Client: What surface does this minibinder cover on its target, a Thermoprotei transcription elongation factor?

Target: MGSSSIRGARLGRRKKRRKVVKVVRRLPKIFQCPACGMVALTVSMDEVETETGPSKVAYIICNNPSCCLRAELYGLPMIFEPVDAYSKFVDLYNAGEVGVRFECASEGEERREGE

Starting binder: MSKKQLEELLEIAYYFFRRLRYHFEQINGLNGGGAKMSYEEMMEYFKEKISKYRAFFEKLYKKYKASKEDRKIIEEYIQKHEKEMEEFIKKLAQ

Folding the sequences together gives this model.
Amino acid sequence: MGSSSIRGARLGRRKKRRKVVKVVRRLPKIFQCPACGMVALTVSMDEVETETGPSKVAYIICNNPSCCLRAELYGLPMIFEPVDAYSKFVDLYNAGEVGVRFECASEGEERREGE
Amino acid sequence: MSKKQLEELLEIAYYFFRRLRYHFEQINGLNGGGAKMSYEEMMEYFKEKISKYRAFFEKLYKKYKASKEDRKIIEEYIQKHEKEMEEFIKKLAQ
Repeated sequence: MGSSSIRGARLGRRKKRRKVVKVVRRLPKIFQCPACGMVALTVSMDEVETETGPSKVAYIICNNPSCCLRAELYGLPMIFEPVDAYSKFVDLYNAGEVGVRFECASEGEERREGE
Repeated sequence: MSKKQLEELLEIAYYFFRRLRYHFEQINGLNGGGAKMSYEEMMEYFKEKISKYRAFFEKLYKKYKASKEDRKIIEEYIQKHEKEMEEFIKKLAQ
């Protein structure tokens, strides 16, 4: 994503391009993780067939290497977008009503520590 | 329509307003980062989105054969939160 290069401190002319255009098109897909507090939670969605018909599933991953939270939300309405899934996840997480795992992906030969 | 279908629609409405608050907080809150939206920009965005959701709900009312009472329950919920969102936008624009 190249938009991070825009953060020049003093934009001389301000670019005055701060129109709605760059915000309206894309809802944030990187969110604050409720477990670790870092803005590192990604939400992706897929459409799936379930026992009760088509629905959406959300895959929730915290990219903080000290957290690596993982969760899935099933049975979401077809109109949901990632931000809706995020909001529901946070509600369920705070209520203790969603299963989460903490699974960092590096399975390299680094062996683990017996703990 | 069934009780489960009514609850589904209320849940959709709940998360719609929840996501709008999140959206405006991300842009206009203390750590928004970029240029803030004006009151007029927030209201235009809000009206556009709620119009889209109302149209989606009309399709579901037809699909689920919603009764007059079902529609009233959902519409009252939406109207209440629409007013609360307008007040929220006013506060953020100050």

Consultant: It covers a hydrophobic patch, including the target's Leu27, Pro28, Ile79, Phe80 and Val83, bordered by charged Glu81, Asp84, Lys88 and Asp91. All structures and outcomes here are computed predictions, so experiments might show something different.

Client: The first trial puts tyrosine in place of the binder's Arg19 and methionine in place of Ile27, both in helix 1. Arg19 touches target Val83 and forms salt bridges with Glu81 and Asp84; Ile27 has no lasting contact. Is this variant worse at binding than the start?

Consultant: Yes, it's predicted to be far worse. The pose changes, with Tyr19 against target Pro28, Phe31, Val83 and Tyr86, and Met27 still unengaged. Losing a polar partner for the acidic residues may be responsible.

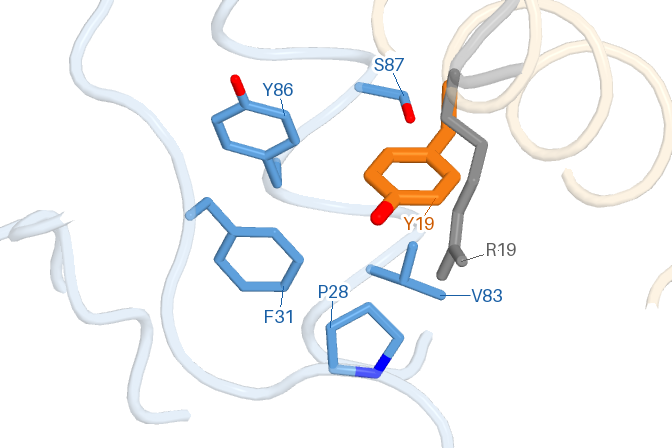
Tyrosine (orange) in place of Arg19 (gray), with target Pro28, Phe31, Val83 and Tyr86 (blue), the old binder overlaid on the new pose. Here and below, any dashes link polar atoms that lie close in one sampled model; some don't hold up in repeat predictions, and the text doesn't count them.

Client: Binder Tyr15, in helix 1, rests on target Phe80, Ser87 and Lys88 and hydrogen-bonds to Asp91. Weaker or stronger with aspartate in its place?

Consultant: Much weaker, in the prediction, and no reliable pose emerges. Aspartate probably sacrifices the ring's packing while bringing negative charge near Asp91.

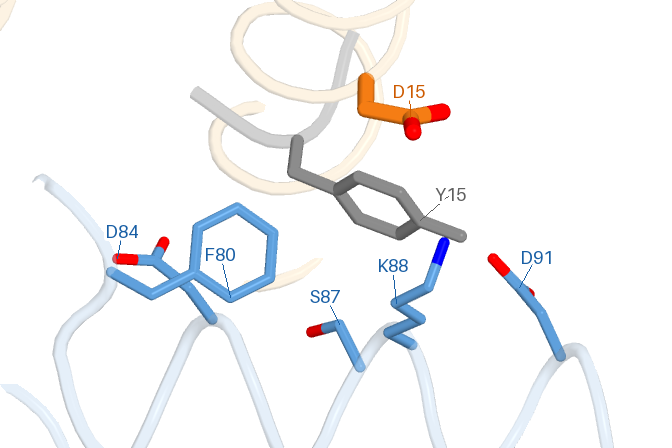
Aspartate in place of Tyr15, with target Phe80, Ser87, Lys88 and Asp91.

Client: Next come phenylalanine in place of Tyr22, which touches target Pro28, Phe31, Val83 and Tyr86 from helix 1, and proline in place of Ala35, an unengaged loop residue. What is the expected affinity change?

Consultant: A predicted increase, so both edits enter the running best. Phe22 keeps Pro28 and Val83, while Pro35 makes no steady contact. Dropping the hydroxyl may suit this greasy patch, or proline may stiffen the loop.

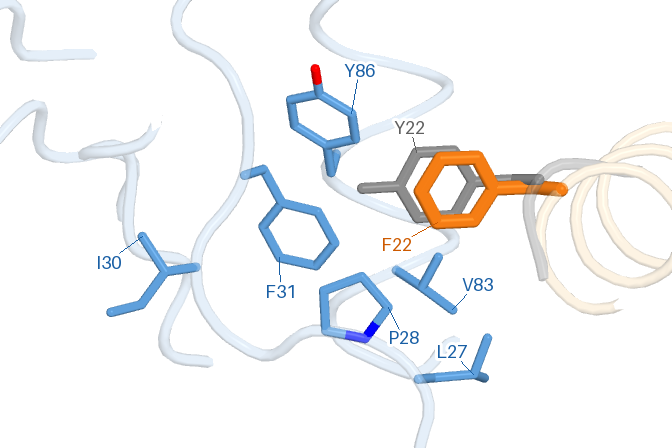
Phenylalanine in place of Tyr22, with target Pro28, Phe31 and Val83.

Client: Briefly, what is the expected effect of isoleucine in place of His23, histidine in place of Tyr53 and tyrosine in place of Phe56? His23 touches target Leu27; the others, in helix 2, touch Ile79.

Consultant: They're expected to enhance binding greatly, and all carry forward. The pose shifts: Ile23 and binder Gln26 meet Leu27, Tyr56 stays on Ile79, and His53 only grazes it. Isoleucine plausibly suits its nonpolar neighbour, but no single edit can take the credit.

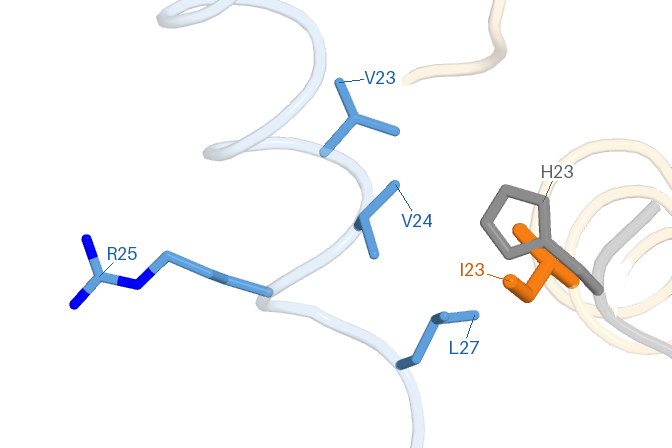
Isoleucine in place of His23, with target Val24 and Leu27.

Client: Take alanine in place of Tyr15, the partner of target Phe80 and Asp91, with leucine in place of Glu86, contact-free in helix 3. Is that worse than the running best?

Consultant: Yes, far worse as modelled, with no dependable pose. Losing the tyrosine again seems the likelier cause.

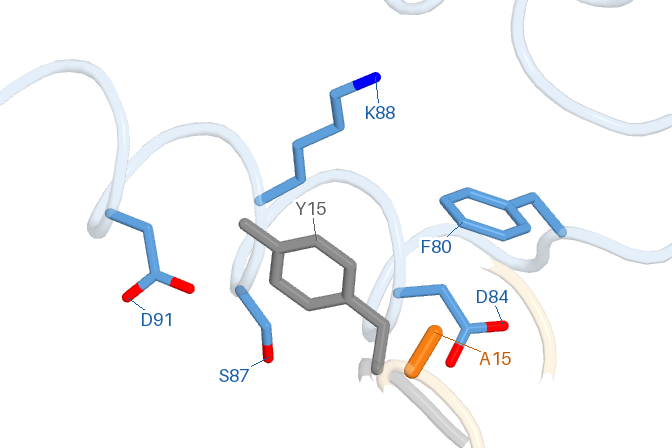
Alanine in place of Tyr15, with target Phe80, Lys88 and Asp91.

Client: Binder Ile12, Ile23 and Tyr56 touch target Pro77, Leu27 and Ile79, respectively. Weaker or stronger with tyrosine in place of Ile12, methionine in place of Ile23 and isoleucine in place of Tyr56?

Consultant: Predicted to be much weaker. The binder can't be placed confidently. Reshaping three packing residues together may spoil the fit.

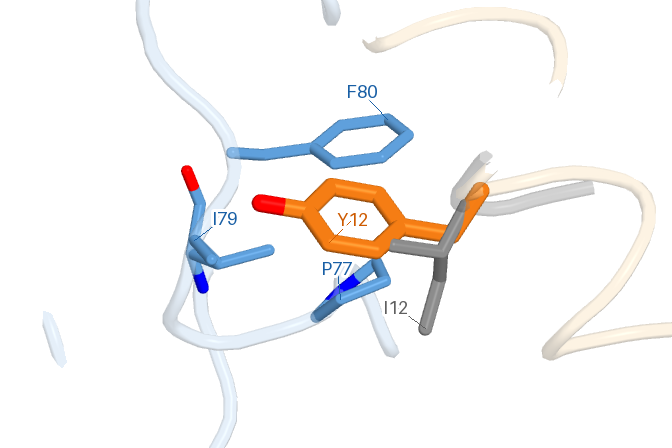
Tyrosine in place of Ile12, overlaid on the earlier pose, with target Pro77, Ile79 and Phe80.

Client: What affinity change is expected with leucine in place of Arg19 and histidine in place of Pro35? Arg19 pairs with target Glu81 and Asp84, and Pro35 now leans on Arg26.

Consultant: A large computed decrease, without a trustworthy pose. Leucine offers those acids no polar partner, a plausible cause, though the loop edit may contribute.

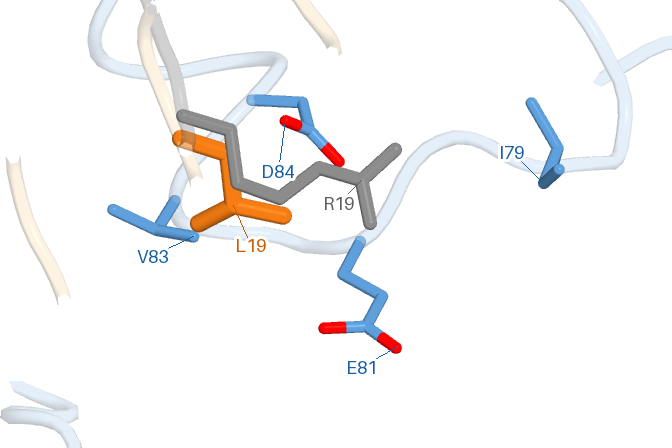
Leucine in place of Arg19, with target Glu81, Val83 and Asp84.

Client: For my report, what should tyrosine in place of Phe46 do? That helix 2 residue has no steady target contact.

Consultant: It's expected to have essentially no effect, and isn't kept. Tyr46 also stays off the target, and contacts gained elsewhere bring no evident benefit.

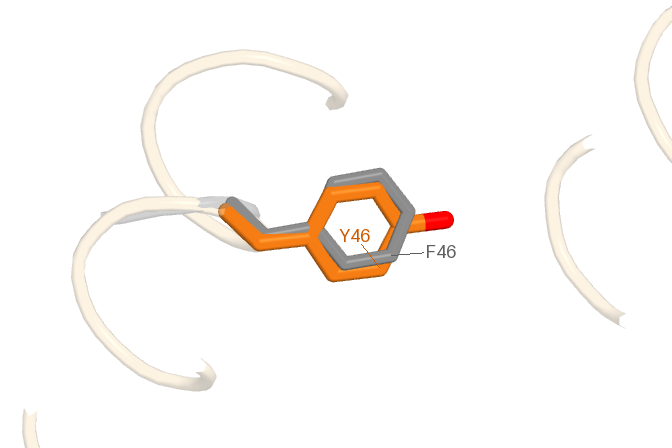
Tyrosine in place of Phe46, with no target residue near enough to draw.

Client: Binder Met43, in the same helix, is also unengaged. Is tyrosine in its place worse than the running best?

Consultant: Yes, predicted binding is worse. Tyr43 doesn't engage either, though contacts rearrange around target Arg26, Leu27 and Pro28. They don't clearly explain the loss.

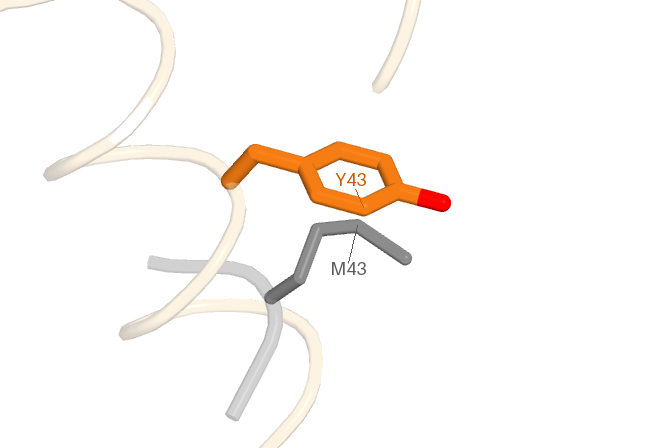
Tyrosine in place of Met43, with no target residue near enough to draw.

Client: Now aspartate in place of Pro35, leucine in place of Met37 and tryptophan in place of Tyr45. Pro35 touches target Arg26; Met37, also in the loop, touches Val20; Tyr45, in helix 2, touches Val20 and Val24. Weaker or stronger?

Consultant: Weaker, as modelled. Asp35 makes a backbone hydrogen bond with Arg26, Leu37 moves to target Lys19, and Trp45 keeps only Val20. Reduced packing on the valines may be the cost.

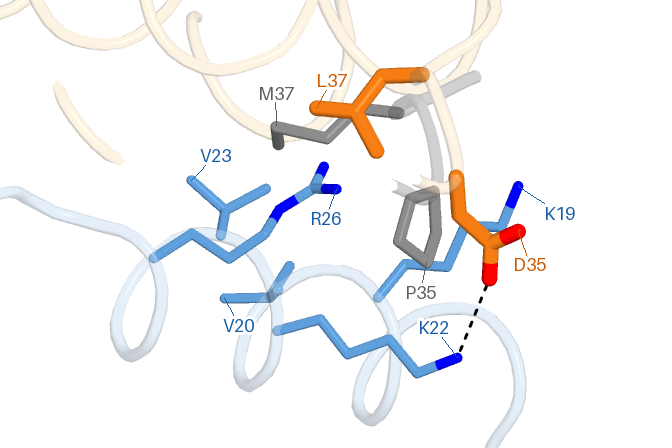
Aspartate in place of Pro35 and leucine in place of Met37, with target Lys19, Val20 and Arg26.

Client: What affinity change is expected from just methionine in place of Ile23, which sits against target Leu27?

Consultant: A large predicted decrease. Met23 still reaches Leu27, but the pose shifts and binder Arg19 loses its packing against target Glu81. Being hydrophobic seems insufficient here; isoleucine's compact, branched shape probably matters.

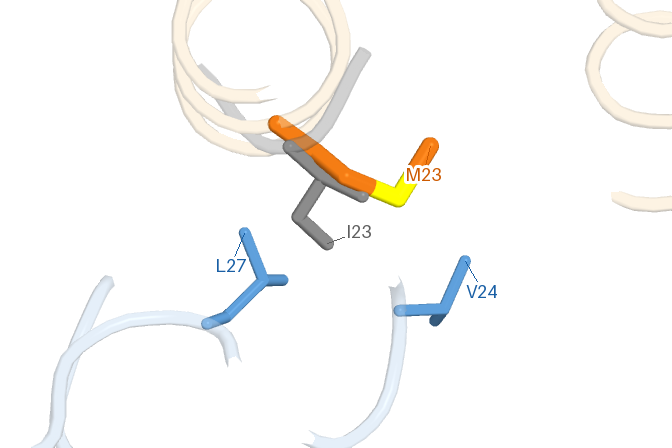
Methionine in place of Ile23, with target Val24 and Leu27.

Client: In short, what should alanine in place of Phe22 and threonine in place of Pro35 do? Phe22 currently touches target Phe31 and Val83, and Pro35 touches Arg26.

Consultant: They're expected to diminish binding sharply. Ala22 loses hold of the target, while Thr35 makes a backbone hydrogen bond with Arg26. The missing ring is the likelier culprit.

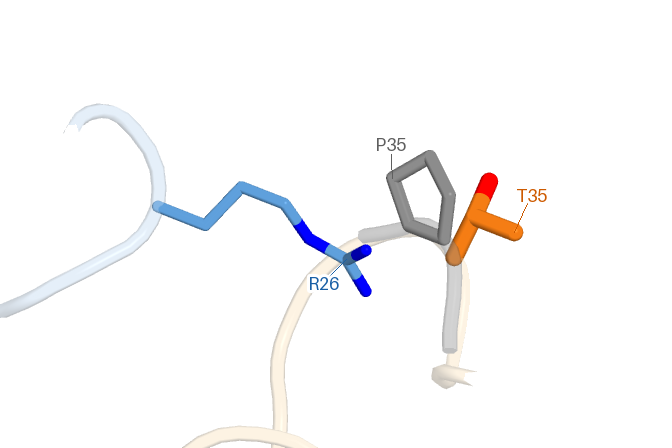
Threonine in place of Pro35, with target Arg26.

Client: Consider asparagine in place of Arg19, which touches target Val83 and makes salt bridges with Glu81 and Asp84. Is that worse than the running best?

Consultant: No, it's predicted to be better, and becomes the running best. Asn19 keeps Val83 and hydrogen-bonds to target Asp84 and Ser87, while binder Ile27 gains contact with Arg26. So this position apparently needs well-placed polar groups more than a charge, which also fits the tyrosine and leucine results.

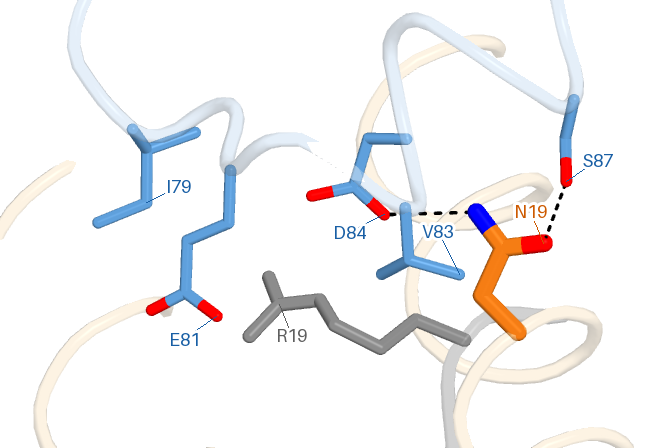
Asparagine in place of Arg19, with target Val83, Asp84 and Ser87.

Client: Next are alanine in place of Tyr15, arginine in place of Asn19 and aspartate in place of Glu25. Tyr15 spans target Phe80 to Asp91, Asn19 bonds with Asp84 and Ser87, and Glu25, also in helix 1, is free. Weaker or stronger?

Consultant: Far weaker, by prediction. Arg19 regains its salt bridges, Asp25 stays free, and Ala15 retains only Phe80. Binder His53 and Tyr56 also lose target Ile79 and Met78, respectively. Removing the tyrosine probably compounds the cost of restoring arginine.

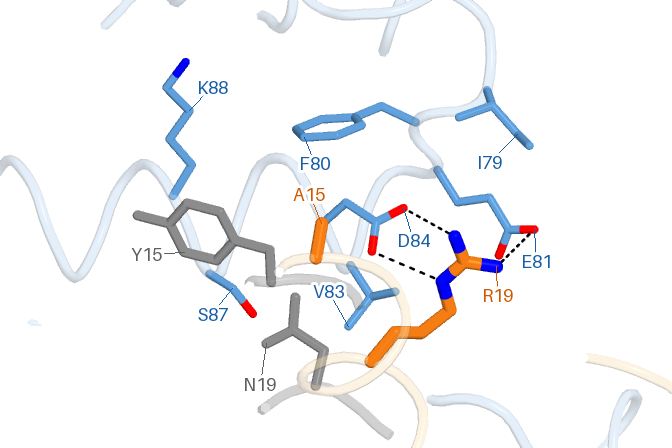
Arginine in place of Asn19 and alanine in place of Tyr15, with target Phe80, Glu81 and Asp84.

Client: What affinity change is expected with arginine in place of Asn19 and tyrosine in place of Phe22? Both current residues touch target Val83, and Asn19 has its hydrogen bonds.

Consultant: A computed decrease. Both replacements keep Val83 and the salt bridges return, but binder Ile27 and Pro35 lose contacts with target Arg26. This fits a preference for asparagine; the hydroxyl's own effect remains unresolved.

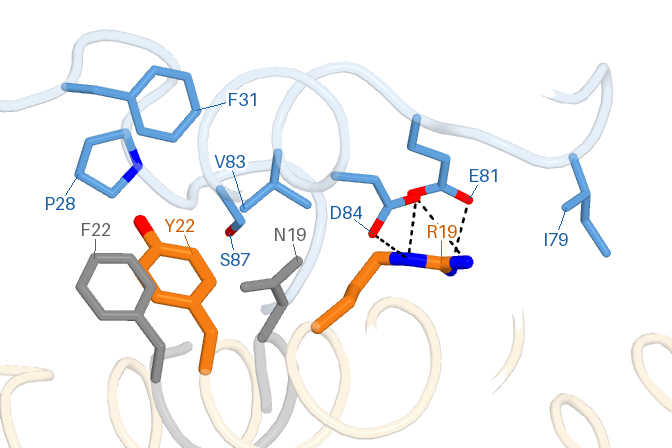
Arginine in place of Asn19 and tyrosine in place of Phe22, with target Glu81, Val83 and Asp84.

Client: Binder Pro35 now makes a backbone hydrogen bond with target Arg26. For my report, what should alanine in its place do?

Consultant: It's expected to make no real difference, so proline stays. Ala35 keeps that bond, which presumably doesn't require proline's ring.

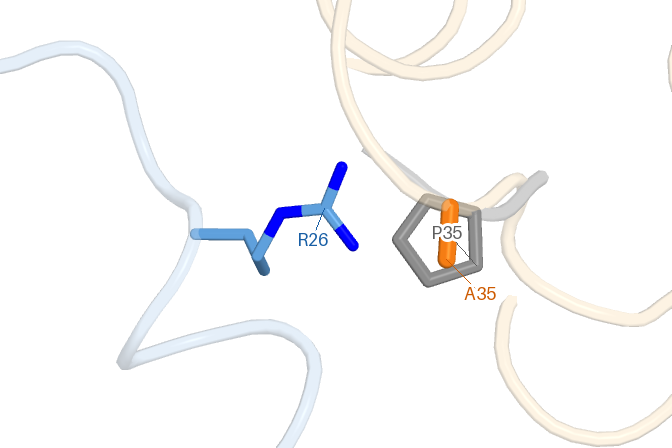
Alanine in place of Pro35, with target Arg26.

Client: Which design is best overall?

Consultant: The one carrying Asn19, Phe22, Ile23, Pro35, His53 and Tyr56. It is predicted to bind far better than the start, with a confidently modelled interface.

Its sequence: MSKKQLEELLEIAYYFFRNLRFIFEQINGLNGGGPKMSYEEMMEYFKEKISKHRAYFEKLYKKYKASKEDRKIIEEYIQKHEKEMEEFIKKLAQ

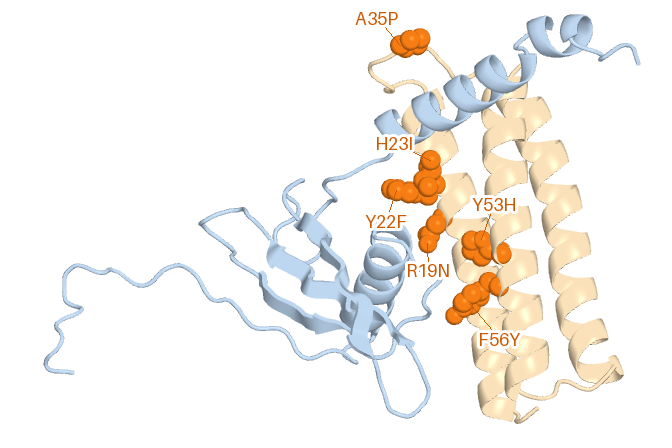
The final complex, target pale blue and binder pale orange, with side chains that differ from the start as orange spheres.

Client: What does this target want from a binder?

Consultant: The predictions favor an interface carried by binder helix 1. Position 15 wants tyrosine, packing on target Phe80 and bonding to Asp91. Position 19 does best with asparagine, a short polar partner for target Asp84 and Ser87. Position 22 appears to want an aromatic ring against target Val83, and position 23 a branched isoleucine against Leu27.

In support, binder His53 and Tyr56 cover target Ile79, though their separate contributions are unknown, and loop position 35 accepts proline or alanine. The predictions argue against small or acidic residues at 15, methionine at 23 and tyrosine at 43. Less certainly, because other edits accompany them, they also disfavor leucine or tyrosine at 19 and alanine at 22.